# A two-helix minibinder against a LysR-type helix-turn-helix protein

A lone tryptophan stood out in the binding site, among aliphatic residues, phenylalanines and a long, alanine-rich stretch of helix. The target was an HTH lysR-type domain-containing protein from Alphaproteobacteria, possibly just one domain of it. All structures were predicted, and every effect reported here was computed from a modelled interface rather than measured.

Target sequence: MLLMKRPIDWDDQRAFLAVLEEGSLSAAARRMGVAQPTMRARIEALERALDTTLFTRSVRGLVPTEQARALGDAARAMARASEAFVRSIGPAG

Starting binder, 86 residues: SSDDDEDEEELEALESELRSLLIFLKMLYGFFERGLEILAKAKDRGNEEAAEEVREAVEEILSLIEEYEKKAEEVRKEIEEVKRRQ

Predicted structure:
């Protein structure tokens, strides 16, 4: 089908990583300065786009699926690559 | 029979799982292609430390691709096995 040139929107990536790192929608929403329903809608939209579940509920809160951990690893790897490249074009260190 | 109905339900679930894995793989391939572009630019700048960092990130993405390609292949084999029983 269509090749995705950008895997997910930048705002959706940051929202996703906040939820992954905080383990709850409310904590992630506070961290991002948005309402919790907005955070939930972004996560649900991402799950629809990927046709997969990223978080399940437990008594201890949100539990990331294997796909969510992989998405997090990929997003962090790309952030590291982008930062390293930006450093390569900056002042000589 | 009820066995045929169960095989059809199993087949539908497996095909849905495969579709989800392939969508996820397309996303990982996108990350990989972007990472290779960044790596090429870092190497063109001659900054070996930055190029090494970018290469490590690209290798992480490649490892995820290989893992998910294996998962998709396993699901494909299960689909073929169910179809063989029909």
């Amino acid at each position: 089908m269509l090749l995705m040139k950008r895997p997910i929107d930048w705002d959706d990536q940051r929202a996703f990583l906040a939820v992954l790192e905080e383990g709850s929608l409310s904590a992630a929403a506070r961290r991002m300065g948005v309402a919790q329903p907005t955070m939930r809608a972004r996560i649900e939209a991402l799950e629809r786009a990927l046709d997969t579940t990223l978080f399940t509920r437990s008594v201890r809160g949100l539990v990331p699926t294997e796909q969510a951990r992989a998405l997090g690893d990929a997003a962090r790897a790309m952030a590291r690559a982008s930062e390293a490249f930006v450093r390569s074009i900056g002042p000589a260190g | 029979s009820s066995d045929d109905d169960e095989d059809e339900e199993e087949l539908e679930a497996l095909e849905s799982e495969l579709r989800s894995l392939l969508i996820f793989l397309k996303m990982l391939y996108g990350f990989f292609e972007r990472g290779l572009e960044i790596l090429a630019k870092a190497k063109d700048r001659g900054n070996e430390e930055a190029a090494e960092e970018v290469r490590e990130a690209v290798e992480e993405i490649l490892s995820l691709i290989e893992e998910y390609e294996k998962k998709a292949e396993e699901v494909r084999k299960e689909i073929e096995e169910v179809k063989r029983r029909q």

The binder's first helix ran from target L50 and D51, past L71 and M78, to F85 and I89. Its second helix followed the target's alanines and formed salt bridges with target E66, R80 and R87. Each variant was compared with its parent, the best design up to that point. Mutated positions are always the binder's.

## 1. Positions 20, 45 and 71

With S to W at position 20, R to K at 45 and K to R at 71, the binder was a far weaker predicted hit than the parent. S20 had hydrogen-bonded to target D51, backbone included, whereas W20 lay against target T52 and Q67. K45 lost target I89, R71 lost the salt bridge to target E66, and the binder shifted. No single loss could be blamed, and the starting design remained the parent.

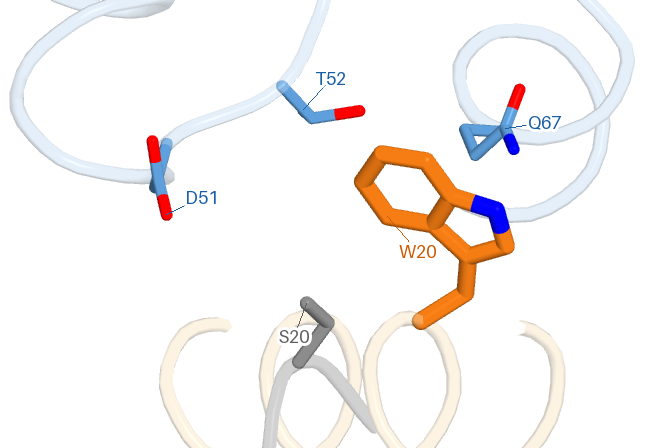
S to W at position 20 near target D51, T52 and Q67, with the old side chain gray, the new one orange and target residues blue. Throughout, dashed lines are the polar contacts of just the one model drawn; only those that persist from model to model count as bonds in the text.

## 2. Position 24

F to W at position 24 sharply weakened predicted affinity. F24 had rested against target Q67, A70 and L71, but with tryptophan the binder could not be placed reliably. The larger ring probably overfilled that space, and the mutation was dropped.

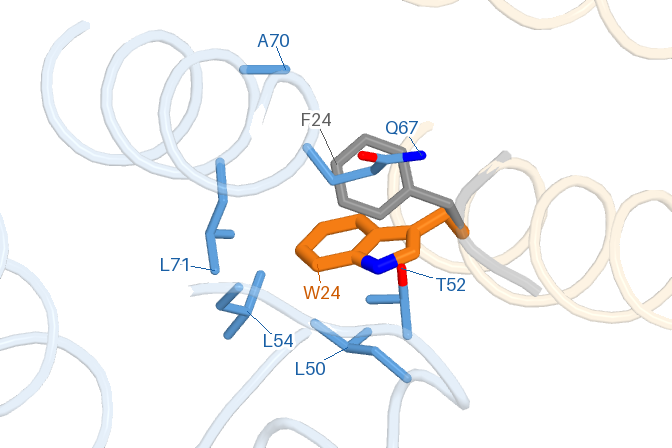
F to W at position 24, laid onto the parent's pose, near target L50, Q67, A70 and L71.

## 3. Position 64

For L to F at position 64, the computed change in binding was a large decrease. L64 had covered target A70 and A74. The variant had no dependable binding arrangement, so no new contacts could explain why this parent took the ring so poorly. Leucine stayed.

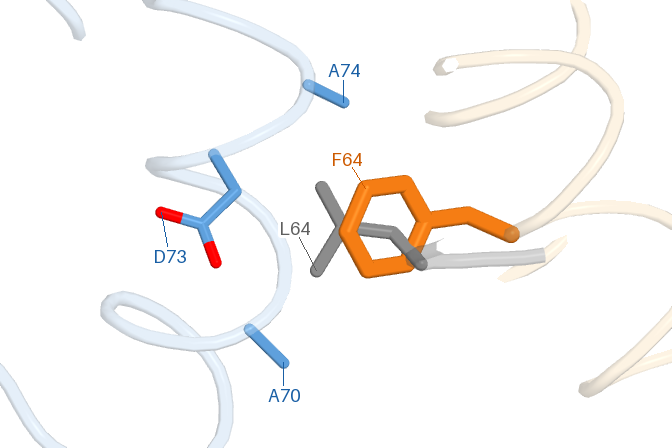
L to F at position 64 near target A70, D73 and A74.

## 4. Positions 27, 54 and 61

M to I at position 27, V to F at 54 and I to F at 61 were together predicted to be strongly destabilizing for binding. M27 had reached target M4, P7, L50 and L71, V54 had met target A81, and I61 had met target A77 and M78. The variant's placement was uncertain. Branching at 27 or crowding by the new rings could have been responsible, and none was kept.

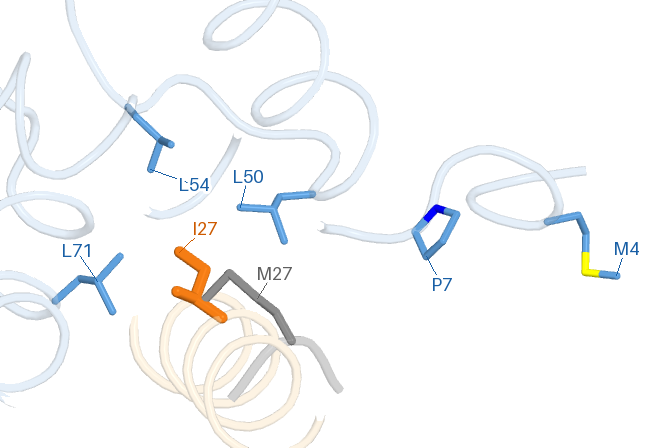
M to I at position 27 near target M4, P7, L50, L54 and L71.

## 5. Positions 16, 38 and 54

The variant with S to N at position 16, I to F at 38 and V to I at 54 showed improved predicted binding. Position 16 made no lasting contact either way. F38 kept target A81 and F85 and added M78 and S82, while I54 extended from target A81 to A84 and F85. Fuller hydrophobic coverage of this helix was the likely benefit, though neither mutation was isolated. This became the parent.

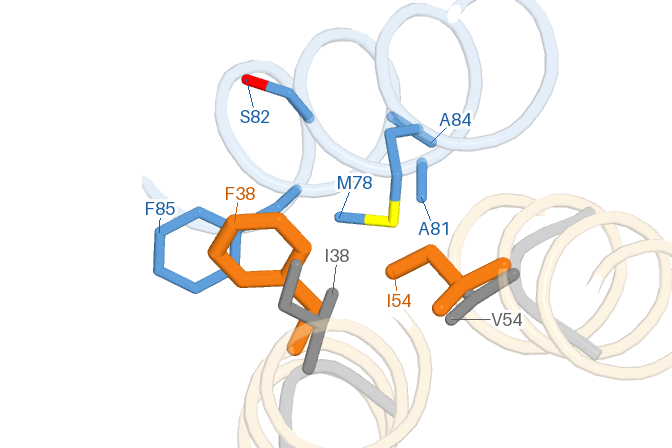
I to F at position 38 and V to I at 54 near target M78, A81, S82, A84 and F85.

## 6. Positions 38 and 50

For F to Y at position 38 with A to R at 50, the model expected binding to fall steeply. Y38 retained only target F85, giving up M78, A81 and S82, and R50 touched target S88 in place of A84. The hydroxyl may have suited the largely nonpolar patch poorly, or the long arginine may have pushed the helices apart. Both were discarded.

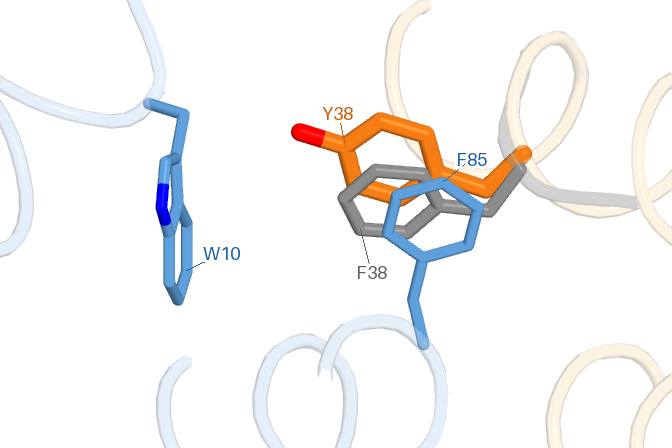
F to Y at position 38 near target W10 and F85, with the old binder laid onto the new pose.

## 7. Position 24

With F to I at position 24, the binder was a stronger predicted hit than the parent. I24 kept target Q67 and A70 but no longer reached L71. Nearby, binder S20 lost its hydrogen bond to the target D51 backbone and gained one to Q67, I23 met target T52, and M27 reached target F16. A smaller side chain apparently let the helix settle differently, consistent with the tryptophan result. I24 was carried forward.

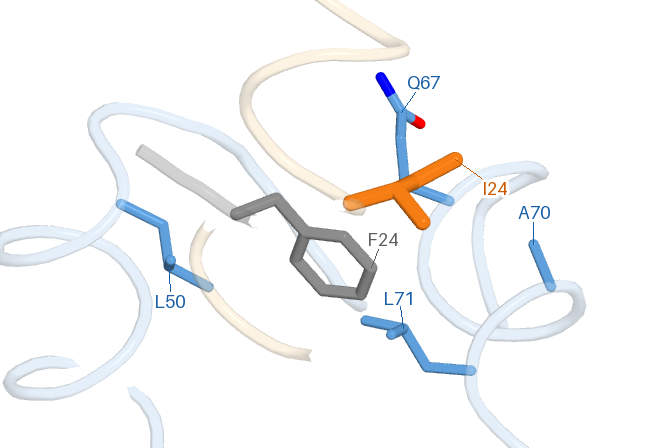
F to I at position 24 near target L50, Q67, A70 and L71.

## 8. Position 31

F to L at position 31 weakened predicted affinity. F31 had spanned target Q13, A74, A75 and M78, but leucine reached only A74 and M78, and binder I61 lost target A77. The broad ring seemed necessary to fill this hollow, so it stayed.

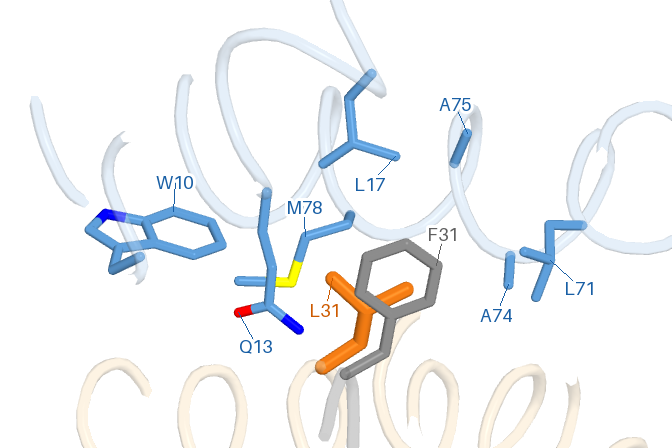
F to L at position 31 near target Q13, A74, A75 and M78.

## 9. Positions 26, 38 and 50

For K to V at position 26, F to M at 38 and A to I at 50, the computed change in binding was a decrease. V26 still touched target L50 but lost lysine's hydrogen bond to the target A49 backbone. M38 exchanged target M78 for W10, and I50 added target R87. The lost bond or the lost ring may have outweighed these additions. The parent was retained.

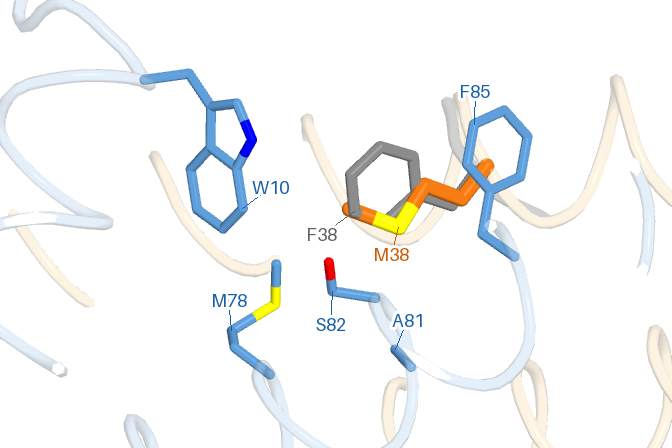
F to M at position 38 near target W10, M78, A81, S82 and F85.

## 10. Positions 54 and 64

I to Y at position 54 and L to R at 64 were jointly predicted to destabilize binding. R64 formed a salt bridge with target D73 and a hydrogen bond to the target A70 backbone. However, Y54 traded target A84 and F85 for M78, while binder F38 lost target A81, S82 and F85. Tyrosine probably displaced its neighbor, at a cost the polar contacts did not repay. Neither was adopted.

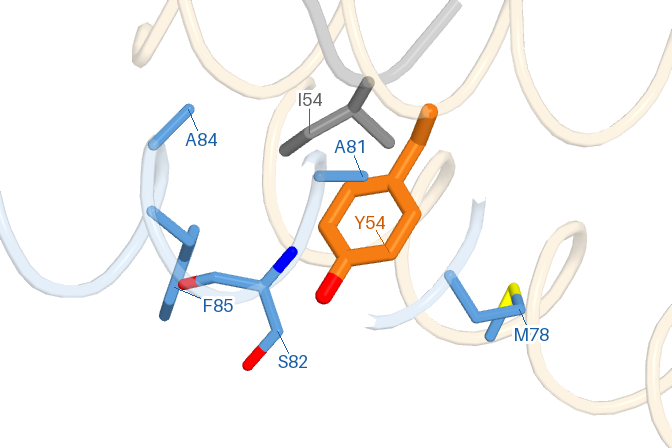
I to Y at position 54 near target M78, A81, S82, A84 and F85.

## 11. Positions 33 and 34

The variant with E to Q at position 33 and R to P at 34 showed greatly reduced predicted binding. E33 had only grazed target P7, and Q33 made no regular contact. R34 had hydrogen-bonded to the target I8 backbone and leaned on M78, whereas P34 merely brushed target I8, Q13 and M78. Proline also lacks the backbone NH that a helix needs, making it the likelier cause. The pair was dropped.

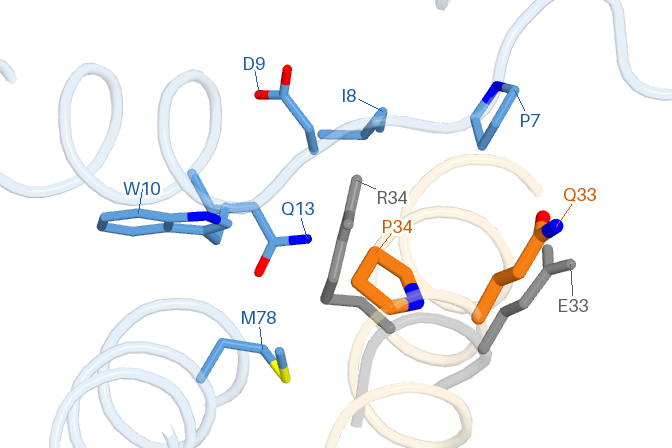
E to Q at position 33 and R to P at 34 near target P7, I8, Q13 and M78.

## 12. Position 23

For I to L at position 23, the model expected binding to fall sharply. Both isomers sat against target T52, so the contacts did not explain the loss. Isoleucine stayed.

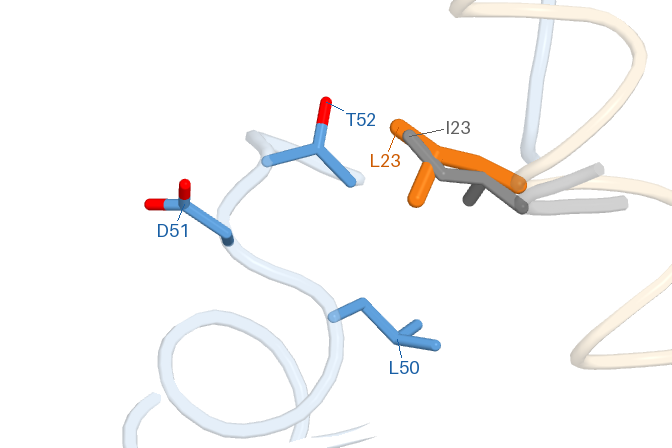
I to L at position 23 near target L50, D51 and T52.

## 13. Positions 30 and 34

With G to A at position 30 and R to K at 34, the binder was a stronger predicted hit than the parent. Glycine had just skimmed target I8 and Q13, while alanine's methyl settled against I8. K34 gave up the hydrogen bond to the target I8 backbone but lay along W10 as well as M78. Binder I24 also gained target L71, and M27 gained target Q13. Closer packing and alanine's preference for helices may both have helped. The pair was carried forward.

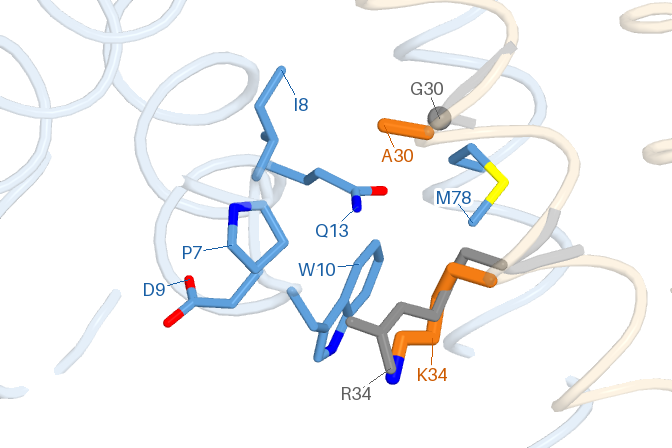
G to A at position 30 and R to K at 34 near target I8, W10, Q13 and M78.

## 14. Positions 41 and 45

K to R at position 41 with R to M at 45 left predicted affinity about as it was. R41 kept the contact with target F85. M45 stayed on target I89 but lost the hydrogen bond to the S88 backbone, while binder A30 gained a backbone hydrogen bond to target Q13. The side chains' hydrocarbon stems may have mattered more than their tips. The parent stood.

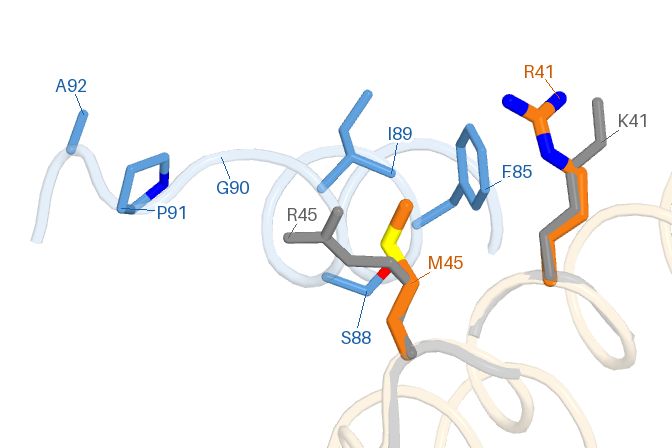
K to R at position 41 and R to M at 45 near target F85, S88 and I89.

## 15. Positions 24, 31 and 42

For I to V at position 24, F to R at 31 and A to H at 42, the computed change in binding was a large decrease. V24 traded target Q67 for A74, and H42 hydrogen-bonded to target S88. R31 bonded to target Q13 and S82 but left F16, A74 and A75. The binder shifted, and its M27 lost target I8 and F16. Putting a charge in the ring's hydrophobic hollow was a plausible cause, though not isolated. None was kept.

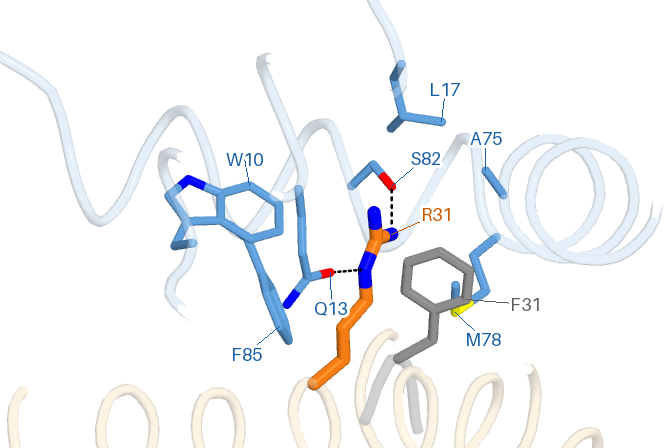
F to R at position 31 near target W10, Q13, A75, M78 and S82.

## 16. Positions 20, 41 and 64

S to D at position 20, K to E at 41 and L to F at 64 were together predicted to be roughly neutral for binding. D20 still hydrogen-bonded to target Q67, and F64 covered target D73 and A74 as leucine had. E41 stayed against target F85 despite the reversed charge, again suggesting a contact through the stem. The parent was unchanged.

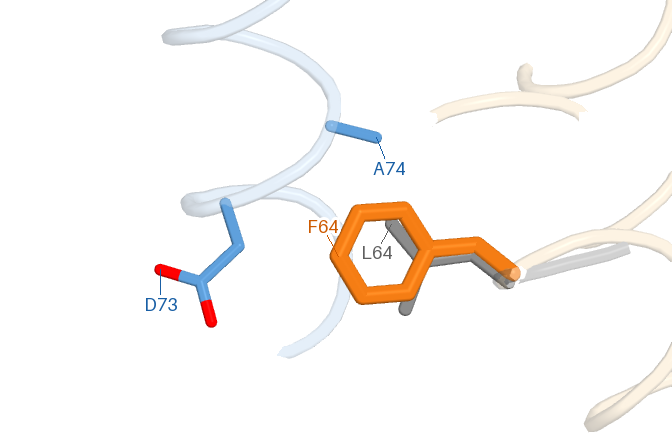
L to F at position 64 near target D73 and A74.

## 17. Positions 38 and 68

The variant with F to W at position 38 and Y to K at 68 showed essentially unchanged predicted binding. W38 met the same target residues as phenylalanine: W10, M78, A81, S82 and F85. K68 lost only a faint contact with target A70. The patch seemed to accept a larger aromatic without rewarding it, and the parent was retained.

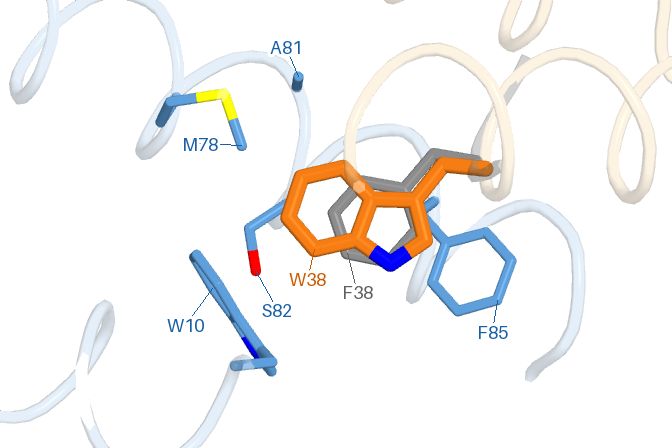
F to W at position 38 near target W10, M78, A81, S82 and F85.

## 18. Position 64

For L to F at position 64 alone, the model expected binding to hold. Both residues lay against target D73 and A74. The same mutation had been very costly in the starting design, where leucine faced target A70 and A74, so tolerance apparently depended on the rest of the interface. With no gain, leucine stayed.

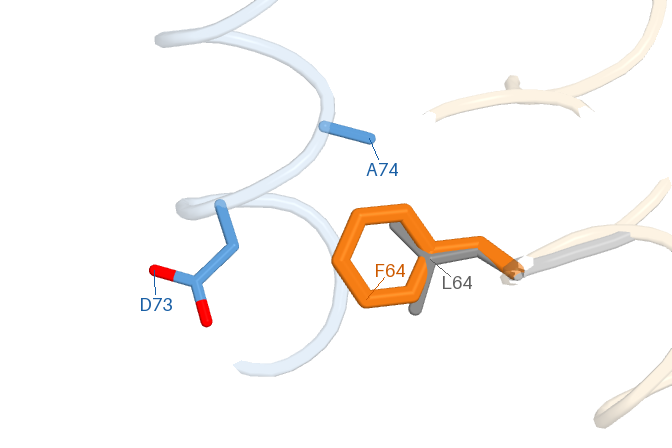
L to F at position 64 beside target D73 and A74.

## 19. Positions 30, 38 and 50

With A to S at position 30, F to H at 38 and A to Y at 50, the binder was a far weaker predicted hit than the parent. S30 replaced the target I8 contact with a hydrogen bond to Q13. H38 kept target W10 and F85 but lost M78, A81 and S82, and Y50 moved from target A84 toward R87. Lost nonpolar coverage probably contributed, and the variant was set aside.

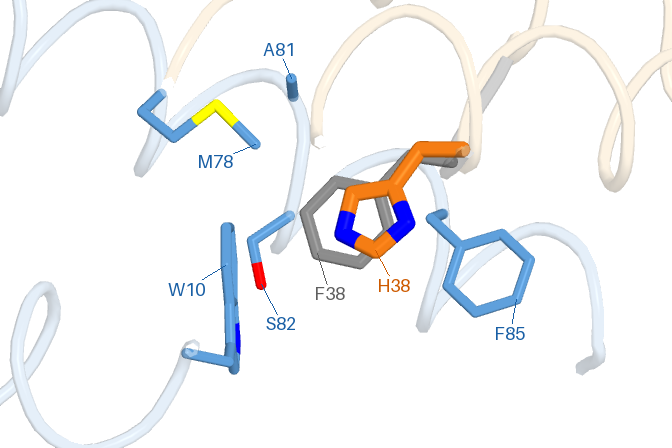
F to H at position 38 near target W10, M78, A81, S82 and F85.

## What the target wants from a binder

Variant 13 was the best design, with a confidently modelled interface and far better predicted binding than the start. It carried the new residues N16, I24, A30, K34, F38 and I54.

Final binder: SSDDDEDEEELEALENELRSLLIILKMLYAFFEKGLEFLAKAKDRGNEEAAEEIREAVEEILSLIEEYEKKAEEVRKEIEEVKRRQ

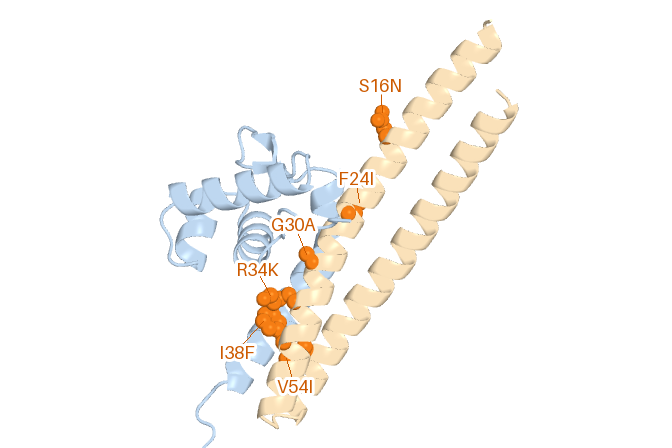
The whole final complex, with the target pale blue, the binder pale orange and side chains that differ from the start as orange spheres.

The predictions favored a closely fitted hydrophobic stripe along the binder's first helix. Single mutations supported isoleucine at 23 against target T52, isoleucine rather than an aromatic at 24 against target Q67, A70 and L71, and phenylalanine at 31 between target Q13, F16, A74, A75 and M78. Binder M27 bridged target I8, F16, L46 and L71.

Grouped mutations pointed to alanine at 30 against target I8, lysine at 34 along target W10, and phenylalanine or tryptophan at 38 over target M78, A81, S82 and F85. On the second helix, they favored compact residues facing the target's alanines, namely A50, I54 and I61, flanked by salt bridges from binder E53 and E60 to target R87 and R80. Positions 41 and 45 tolerated other long side chains, as did 64 with phenylalanine in the later parent.

The predictions argued against proline at 34, a charge at 31, rings at 54, and either tyrosine or histidine at 38 or bulk at 50, which always changed together. New hydrogen bonds and salt bridges did not rescue predicted binding when hydrophobic packing around binder positions 31 and 38 was lost.